# Editing a minibinder against an alphaproteobacterial metal-binding protein

A cysteine sits in a largely hydrophobic strand at the site studied here, on a metal-binding protein from Alphaproteobacteria. A 65-residue minibinder was modelled against this surface.

Target sequence: MTAPPITLHVCLGCRAAGDDDADRAGSRLHAALADRLAGRSDIRLSGVDCLSVCKRPVTVALAAPDKWTYVAADAADPDEVAAAAALYASSDDGRVPWRDRPPLLKSGLVACIPPQPETRR

Starting binder: SDWYKAAAAVLKLHGYNVVVIPEGEEVTVNNKTYKGPAVIVVTDADNPEKAEVLAVYYGDDFKDD

Backbone model:
Amino acid sequence: MTAPPITLHVCLGCRAAGDDDADRAGSRLHAALADRLAGRSDIRLSGVDCLSVCKRPVTVALAAPDKWTYVAADAADPDEVAAAAALYASSDDGRVPWRDRPPLLKSGLVACIPPQPETRR
Amino acid sequence: SDWYKAAAAVLKLHGYNVVVIPEGEEVTVNNKTYKGPAVIVVTDADNPEKAEVLAVYYGDDFKDD
């Protein structure tokens, strides 16, 4: 059995200025990340309908068992997001050292959630 | 900003039972009252009188240093 991957959630419904319902920034970001992350077994890409922070598109989240969970906004560059996910995956508890953080994990942070107990249900 | 909504959304995605407390509101769980804005992880969101609180998040708790 392999260790479970970290999960990168992308808000598919996020719209940037000028987007219509058929072509949303969140969906574009998700597609670009699927390409960048293809072949990786340590990062699972997940599309979600809403993360409740649609005023700062695109909203993403990084989560894994026994790691801090991060919610970030203003995600636009798929290379930056993929790099942030890789740093998160390589960390012991999800906390990337400040000096290594891309802007997504600095000015983009909306919430940091400490690791949760194993009582989900 | 509505950080507590984002935190609650992710926690719910991962199967946690959560109680969201908006700013200006309060909720009582297991005879203890919590004032918003906050997110509370509980053992049972539908029966707060008997639920246990597993974690409470206020805005200042998000300092991950």

All structures and binding effects were computed, and none was measured. Each step edited the template, meaning the best design so far.

## Step 1: V to A at position 27, D to S at position 64

The binder's V27 had no steady target contact. Its D64 packed against target W68, Y70 and R95, hydrogen-bonded to Y70 and formed a salt bridge with R101. Due to these edits, the predicted interaction was reinforced, and the variant became the template.

A27 stayed off the interface, and S64 only grazed target W68 and C112. However, binder D65 now engaged target W68 and Y70, and binder F62 gained a backbone hydrogen bond with target C112. D65 apparently took over the acidic role, though neither edit was tested alone.

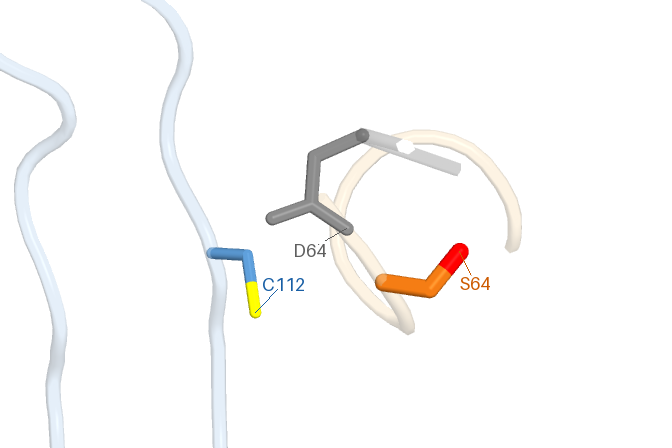
D to S at position 64 near target C112, with the old binder overlaid on the new pose (old side chain gray, new orange, target residues blue). These views use one predicted model apiece and draw its polar contacts as dashes; the text goes by what most predictions agree on, which may be fewer bonds.

## Step 2: A to L at position 7, D to I at position 65

Binder A7 rested on target I113. Binder D65 lay against target W68, Y70, R95 and C112, with hydrogen bonds to Y70 and R95 and a salt bridge to R101. These edits, when placed in the template, shifted predicted binding very unfavorably and were dropped.

No reliable pose emerged. Isoleucine cannot form a salt bridge, and leucine may have crowded the helix contact.

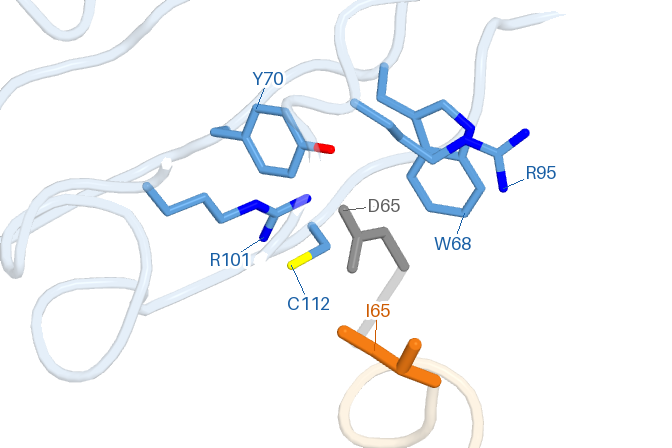
D to I at position 65, overlaid on the earlier pose beside target W68, Y70, R95, R101 and C112.

## Step 3: L to T at position 11, Y to L at position 57

Binder L11 touched target I113 and Q116, while binder Y57 packed against target P114 and Q116 and hydrogen-bonded to the latter. The substitutions greatly reduced predicted affinity, so the template stayed.

The variant could not be placed with confidence. Losing hydrophobic bulk at 11, the aromatic ring and hydroxyl at 57, or both may have loosened this patch.

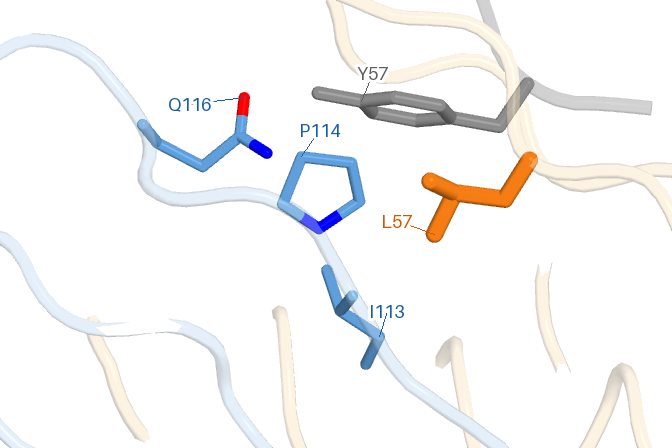
Y to L at position 57, with target I113, P114 and Q116.

## Step 4: H to M at position 14

Binder H14 hydrogen-bonded to target H9 and touched A63. With this edit, computed affinity held roughly steady, and the template was unchanged.

M14 packed against target A63 and T69, and its backbone hydrogen-bonded to R120. The bond to H9 disappeared, as did binder D65's backbone bond to target R95, so gains and losses may have cancelled.

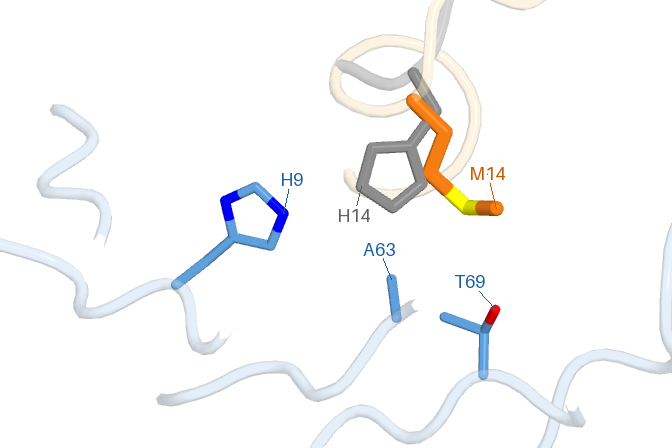
H to M at position 14, with target H9, A63 and T69.

## Step 5: L to H at position 11, L to R at position 13

Binder L11 lay against target I113 and Q116, and binder L13 against target H9 and V48. The variant's predicted affinity, set against the template, came out far behind, and it was discarded.

Its pose was uncertain. Both edits put polar groups where leucines had packed, probably making the helix face costlier to bury.

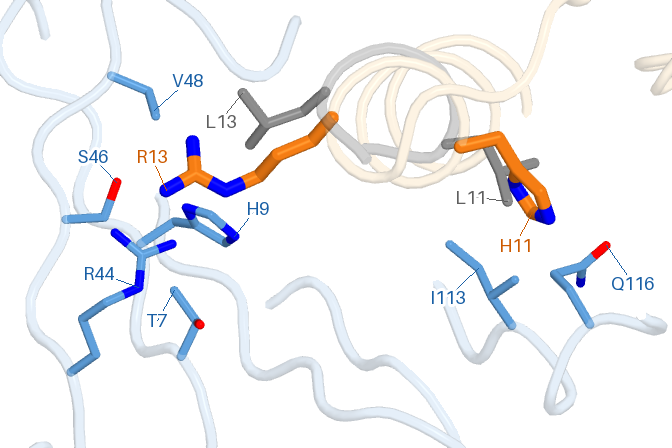
L to H at position 11 and L to R at position 13, overlaid on the earlier pose near target H9, V48, I113 and Q116.

## Step 6: A to G at position 8, G to P at position 59

Neither A8, in the binder's first helix, nor G59, in its second, touched the target steadily. Due to these edits, the modelled interaction was greatly reinforced, and this design became the template.

The new residues also stayed off the interface. Elsewhere, binder W3 gained target V53 and A73, binder A6 traded target V71 for V53, and binder V10 lost V71. Altered backbone flexibility may have reseated the first helix, but the contacts do not reveal which edit mattered.

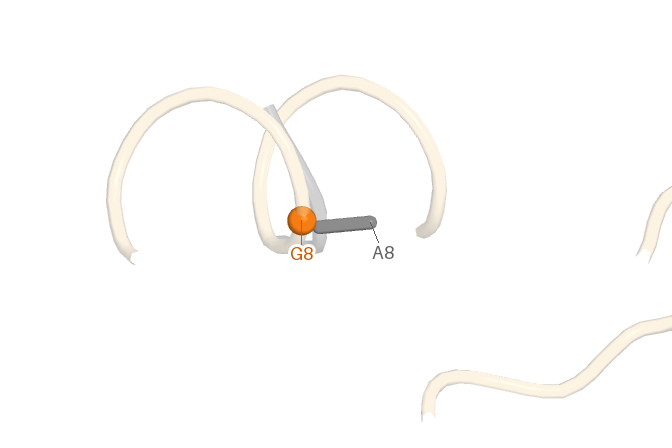
A to G at position 8, with no target residue close enough to draw.

## Step 7: D to E at position 2, V to D at position 10

Binder D2 merely brushed target V53 and K55, whereas binder V10 packed against target A61. Placed in the template, these edits shifted predicted binding sharply for the worse and were not kept.

No dependable pose was found. The change at 2 was conservative, so the likelier cause was a charge at 10 facing a hydrophobic surface.

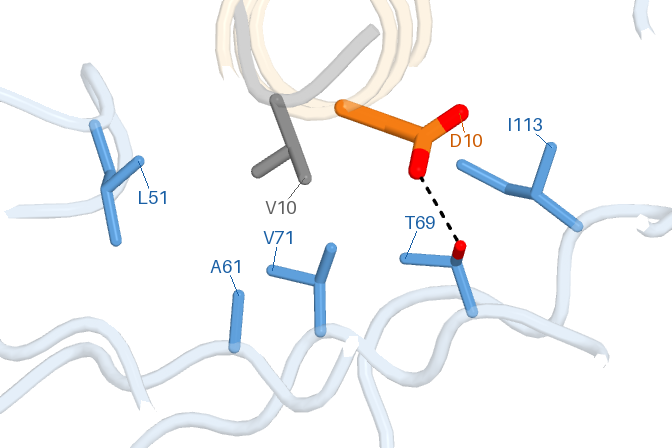
V to D at position 10, with target L51, A61, T69, V71 and I113.

## Step 8: A to L at position 6, A to G at position 9

Binder A6 sat against target V53, and binder A9 against target L51. The substitutions strongly reduced expected affinity, leaving the template in place.

The model gave no trustworthy pose. Leucine may have been too bulky, while glycine removed a packing methyl group and could have weakened the helix.

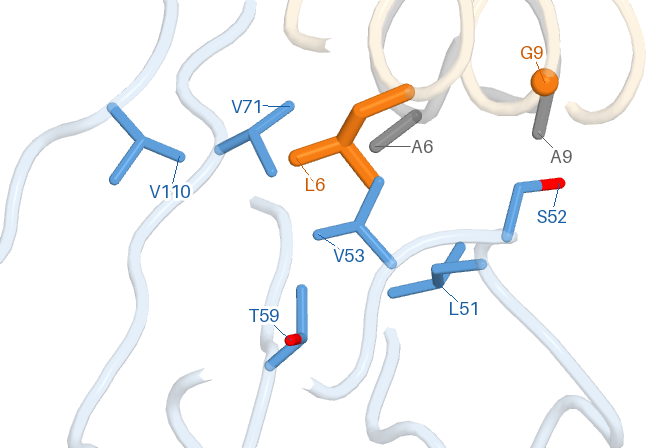
A to L at position 6 and A to G at position 9, near target L51, V53 and V71.

## Step 9: Y to K at position 16

Y16, in a binder loop, packed against target Q116. With this edit, predicted affinity fell steeply, and the tyrosine was retained.

K16 still reached target Q116, but binder L11 lost that contact and binder A6 lost target V53. Tyrosine may have helped position the adjoining helix, although the contacts leave the size of the drop unexplained.

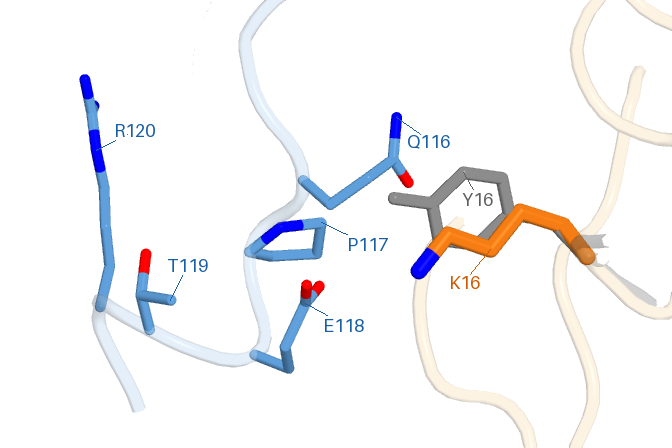
Y to K at position 16, with target Q116 through R120.

## Step 10: G to D at position 15, Y to I at position 57

Binder G15 had no steady contact, while binder Y57 touched target P114 and hydrogen-bonded to Q116. The variant's computed affinity came out far behind the template's, and it was set aside.

D15 barely reached target T119 and R120, and I57 only skimmed I113 and Q116. Binder V41 picked up target Q116, but binder L11 lost it. As in step 3, an aliphatic side chain may have been a poor substitute for tyrosine, though replacing the loop glycine could also have hurt.

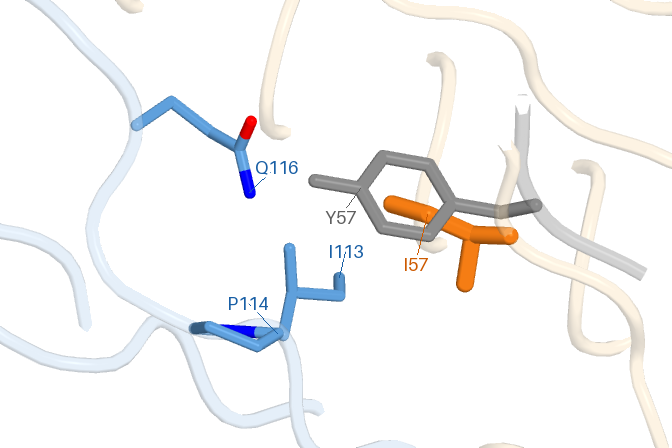
Y to I at position 57, with target I113, P114 and Q116.

## Step 11: Y to M at position 16, F to V at position 62

Binder Y16 touched target Q116. Binder F62 packed against target A111 and I113 and shared a backbone hydrogen bond with C112. Due to these edits, the predicted interaction was severely undermined, and neither was adopted.

M16 made no steady contact, and V62 kept only the backbone bond. Binder W3 also lost target V53, A73 and V110. Backbone pairing evidently did not make up for the missing aromatic packing.

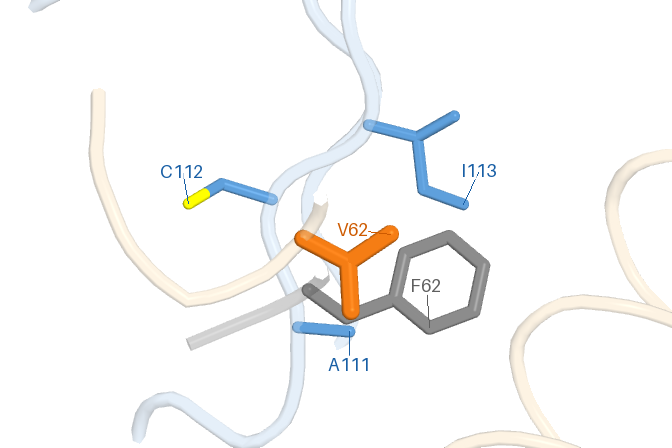
F to V at position 62, with target A111, C112 and I113.

## Step 12: H to M at position 14

In the current template, binder H14 touched target T7, H9 and A63 and hydrogen-bonded to H9. The edit, when placed in this template, shifted predicted binding favorably and was carried forward.

M14 again packed against target A63 and T69, but unlike in step 4, no contact was lost elsewhere. Its flexible, nonpolar side chain may have fitted better after step 6, a reminder that an edit's value can depend on its background.

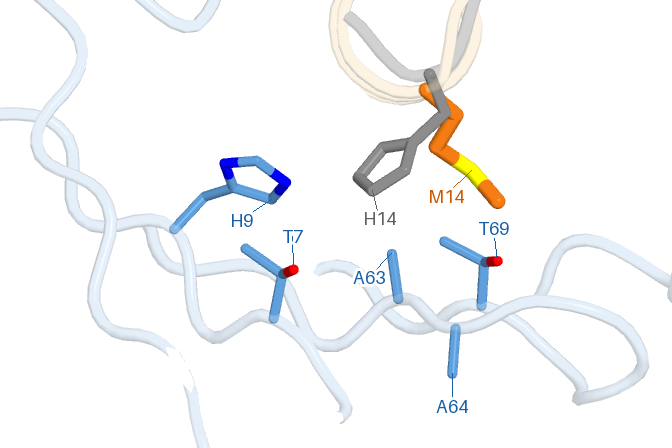
H to M at position 14, with target T7, H9, A63, A64 and T69.

## Step 13: A to L at position 6, Y to F at position 16

Binder A6 contacted target V53, and binder Y16 contacted target Q116. The substitutions greatly reduced modelled affinity and were dropped.

L6 reached target L51, T59 and V71, and F16 touched Q116 and R120. However, binder W3 lost target A73, binder A9 lost target L51, and binder D65 lost its backbone bond to target R95. Leucine may have displaced the helix, though the edit at 16 could share responsibility.

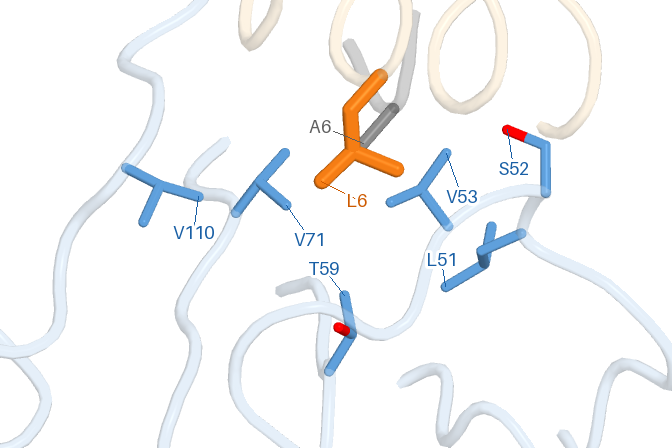
A to L at position 6, near target L51, V53, T59 and V71.

## Step 14: A to G at position 6

Binder A6 presented its methyl group to target V53. Through this edit alone, predicted affinity fell sharply, so alanine stayed.

G6 only grazed target L51, S52, V53 and V71, and binder W3 lost target K55. Alanine probably supplied both a close fit and helix stability.

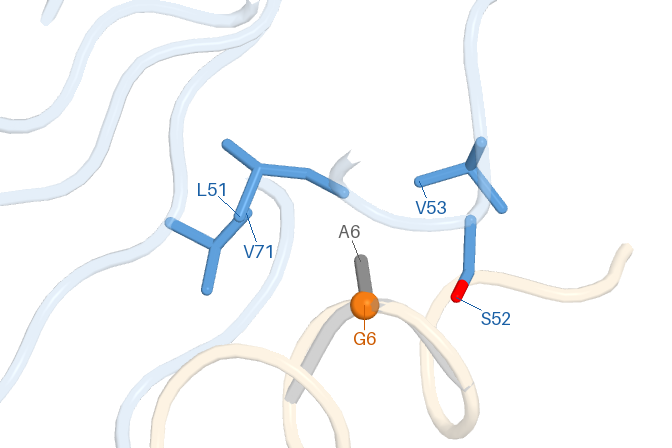
A to G at position 6, with target L51, S52, V53 and V71.

## Step 15: S to I at position 64, D to E at position 65

Binder S64 lightly touched target W68 and C112, while binder D65 held its network with target W68, Y70, R95, R101 and C112. The variant's expected affinity came out far behind, and the template stood.

I64 packed against target L109 and C112, but E65 made only a salt bridge to R95. Binder W3 also lost target V53, K55 and R56. Charge alone seemed insufficient, perhaps because glutamate was too long or isoleucine redirected the tail.

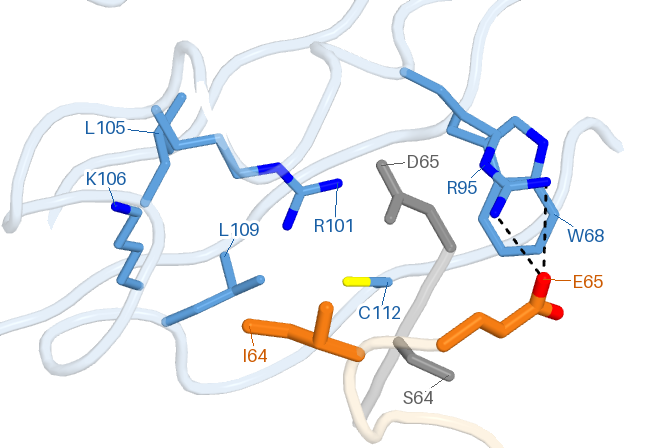
S to I at position 64 and D to E at position 65, with the old binder overlaid on the new pose near target W68, R95, R101, L109 and C112.

## Step 16: S to D at position 1, Y to F at position 16

Binder S1 brushed target K55, and binder Y16 lay against target Q116. Due to these edits, the computed interaction was badly undermined, and they were discarded.

D1 and F16 kept the same contacts, while binder W3 lost target K55. Such small changes do not explain the drop, although every variant replacing Y16 fared poorly.

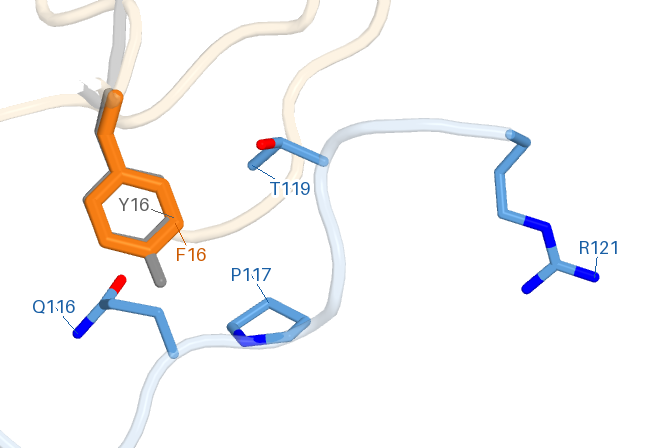
Y to F at position 16, with target Q116, P117, T119 and R121.

## What the predictions favor for this target

The best design came from step 12 and combined the edits of steps 1, 6 and 12. It had a confidently modelled interface and far better predicted binding than the start.

Final binder: SDWYKAAGAVLKLMGYNVVVIPEGEEATVNNKTYKGPAVIVVTDADNPEKAEVLAVYYPDDFKSD

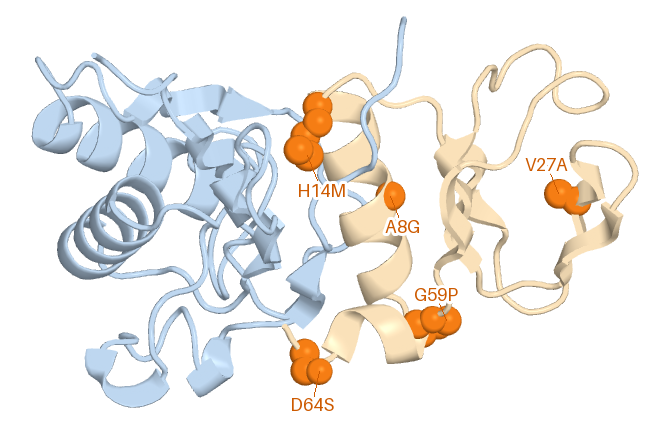
The final complex, with the target pale blue, the binder pale orange and side chains that differ from the start as orange spheres.

The predictions favored a nonpolar face on the binder's first helix. W3 spread across target V53, K55, R56, A73 and V110, while small alanines at 6, 7 and 9 fitted against target V53, I113 and L51. Larger hydrophobic side chains followed, with V10 on target A61 and V71, L11 on I113 and Q116, L13 on H9 and V48, and M14 on A63 and T69.

Beyond that helix, the models favored binder tyrosines at 16 and 57 around target Q116, and phenylalanine at 62 along the target's C112 strand. Aspartate at binder position 65 suited target Y70, R95 and R101. Binder G8 and P59 helped as a pair without touching the target.

The predictions argued against polar residues on the helix face, resizing A6, and replacing Y16, Y57, F62 or D65. Most of those edits came in pairs, so the firmest warnings concern glycine at 6 and lysine at 16, each tested alone.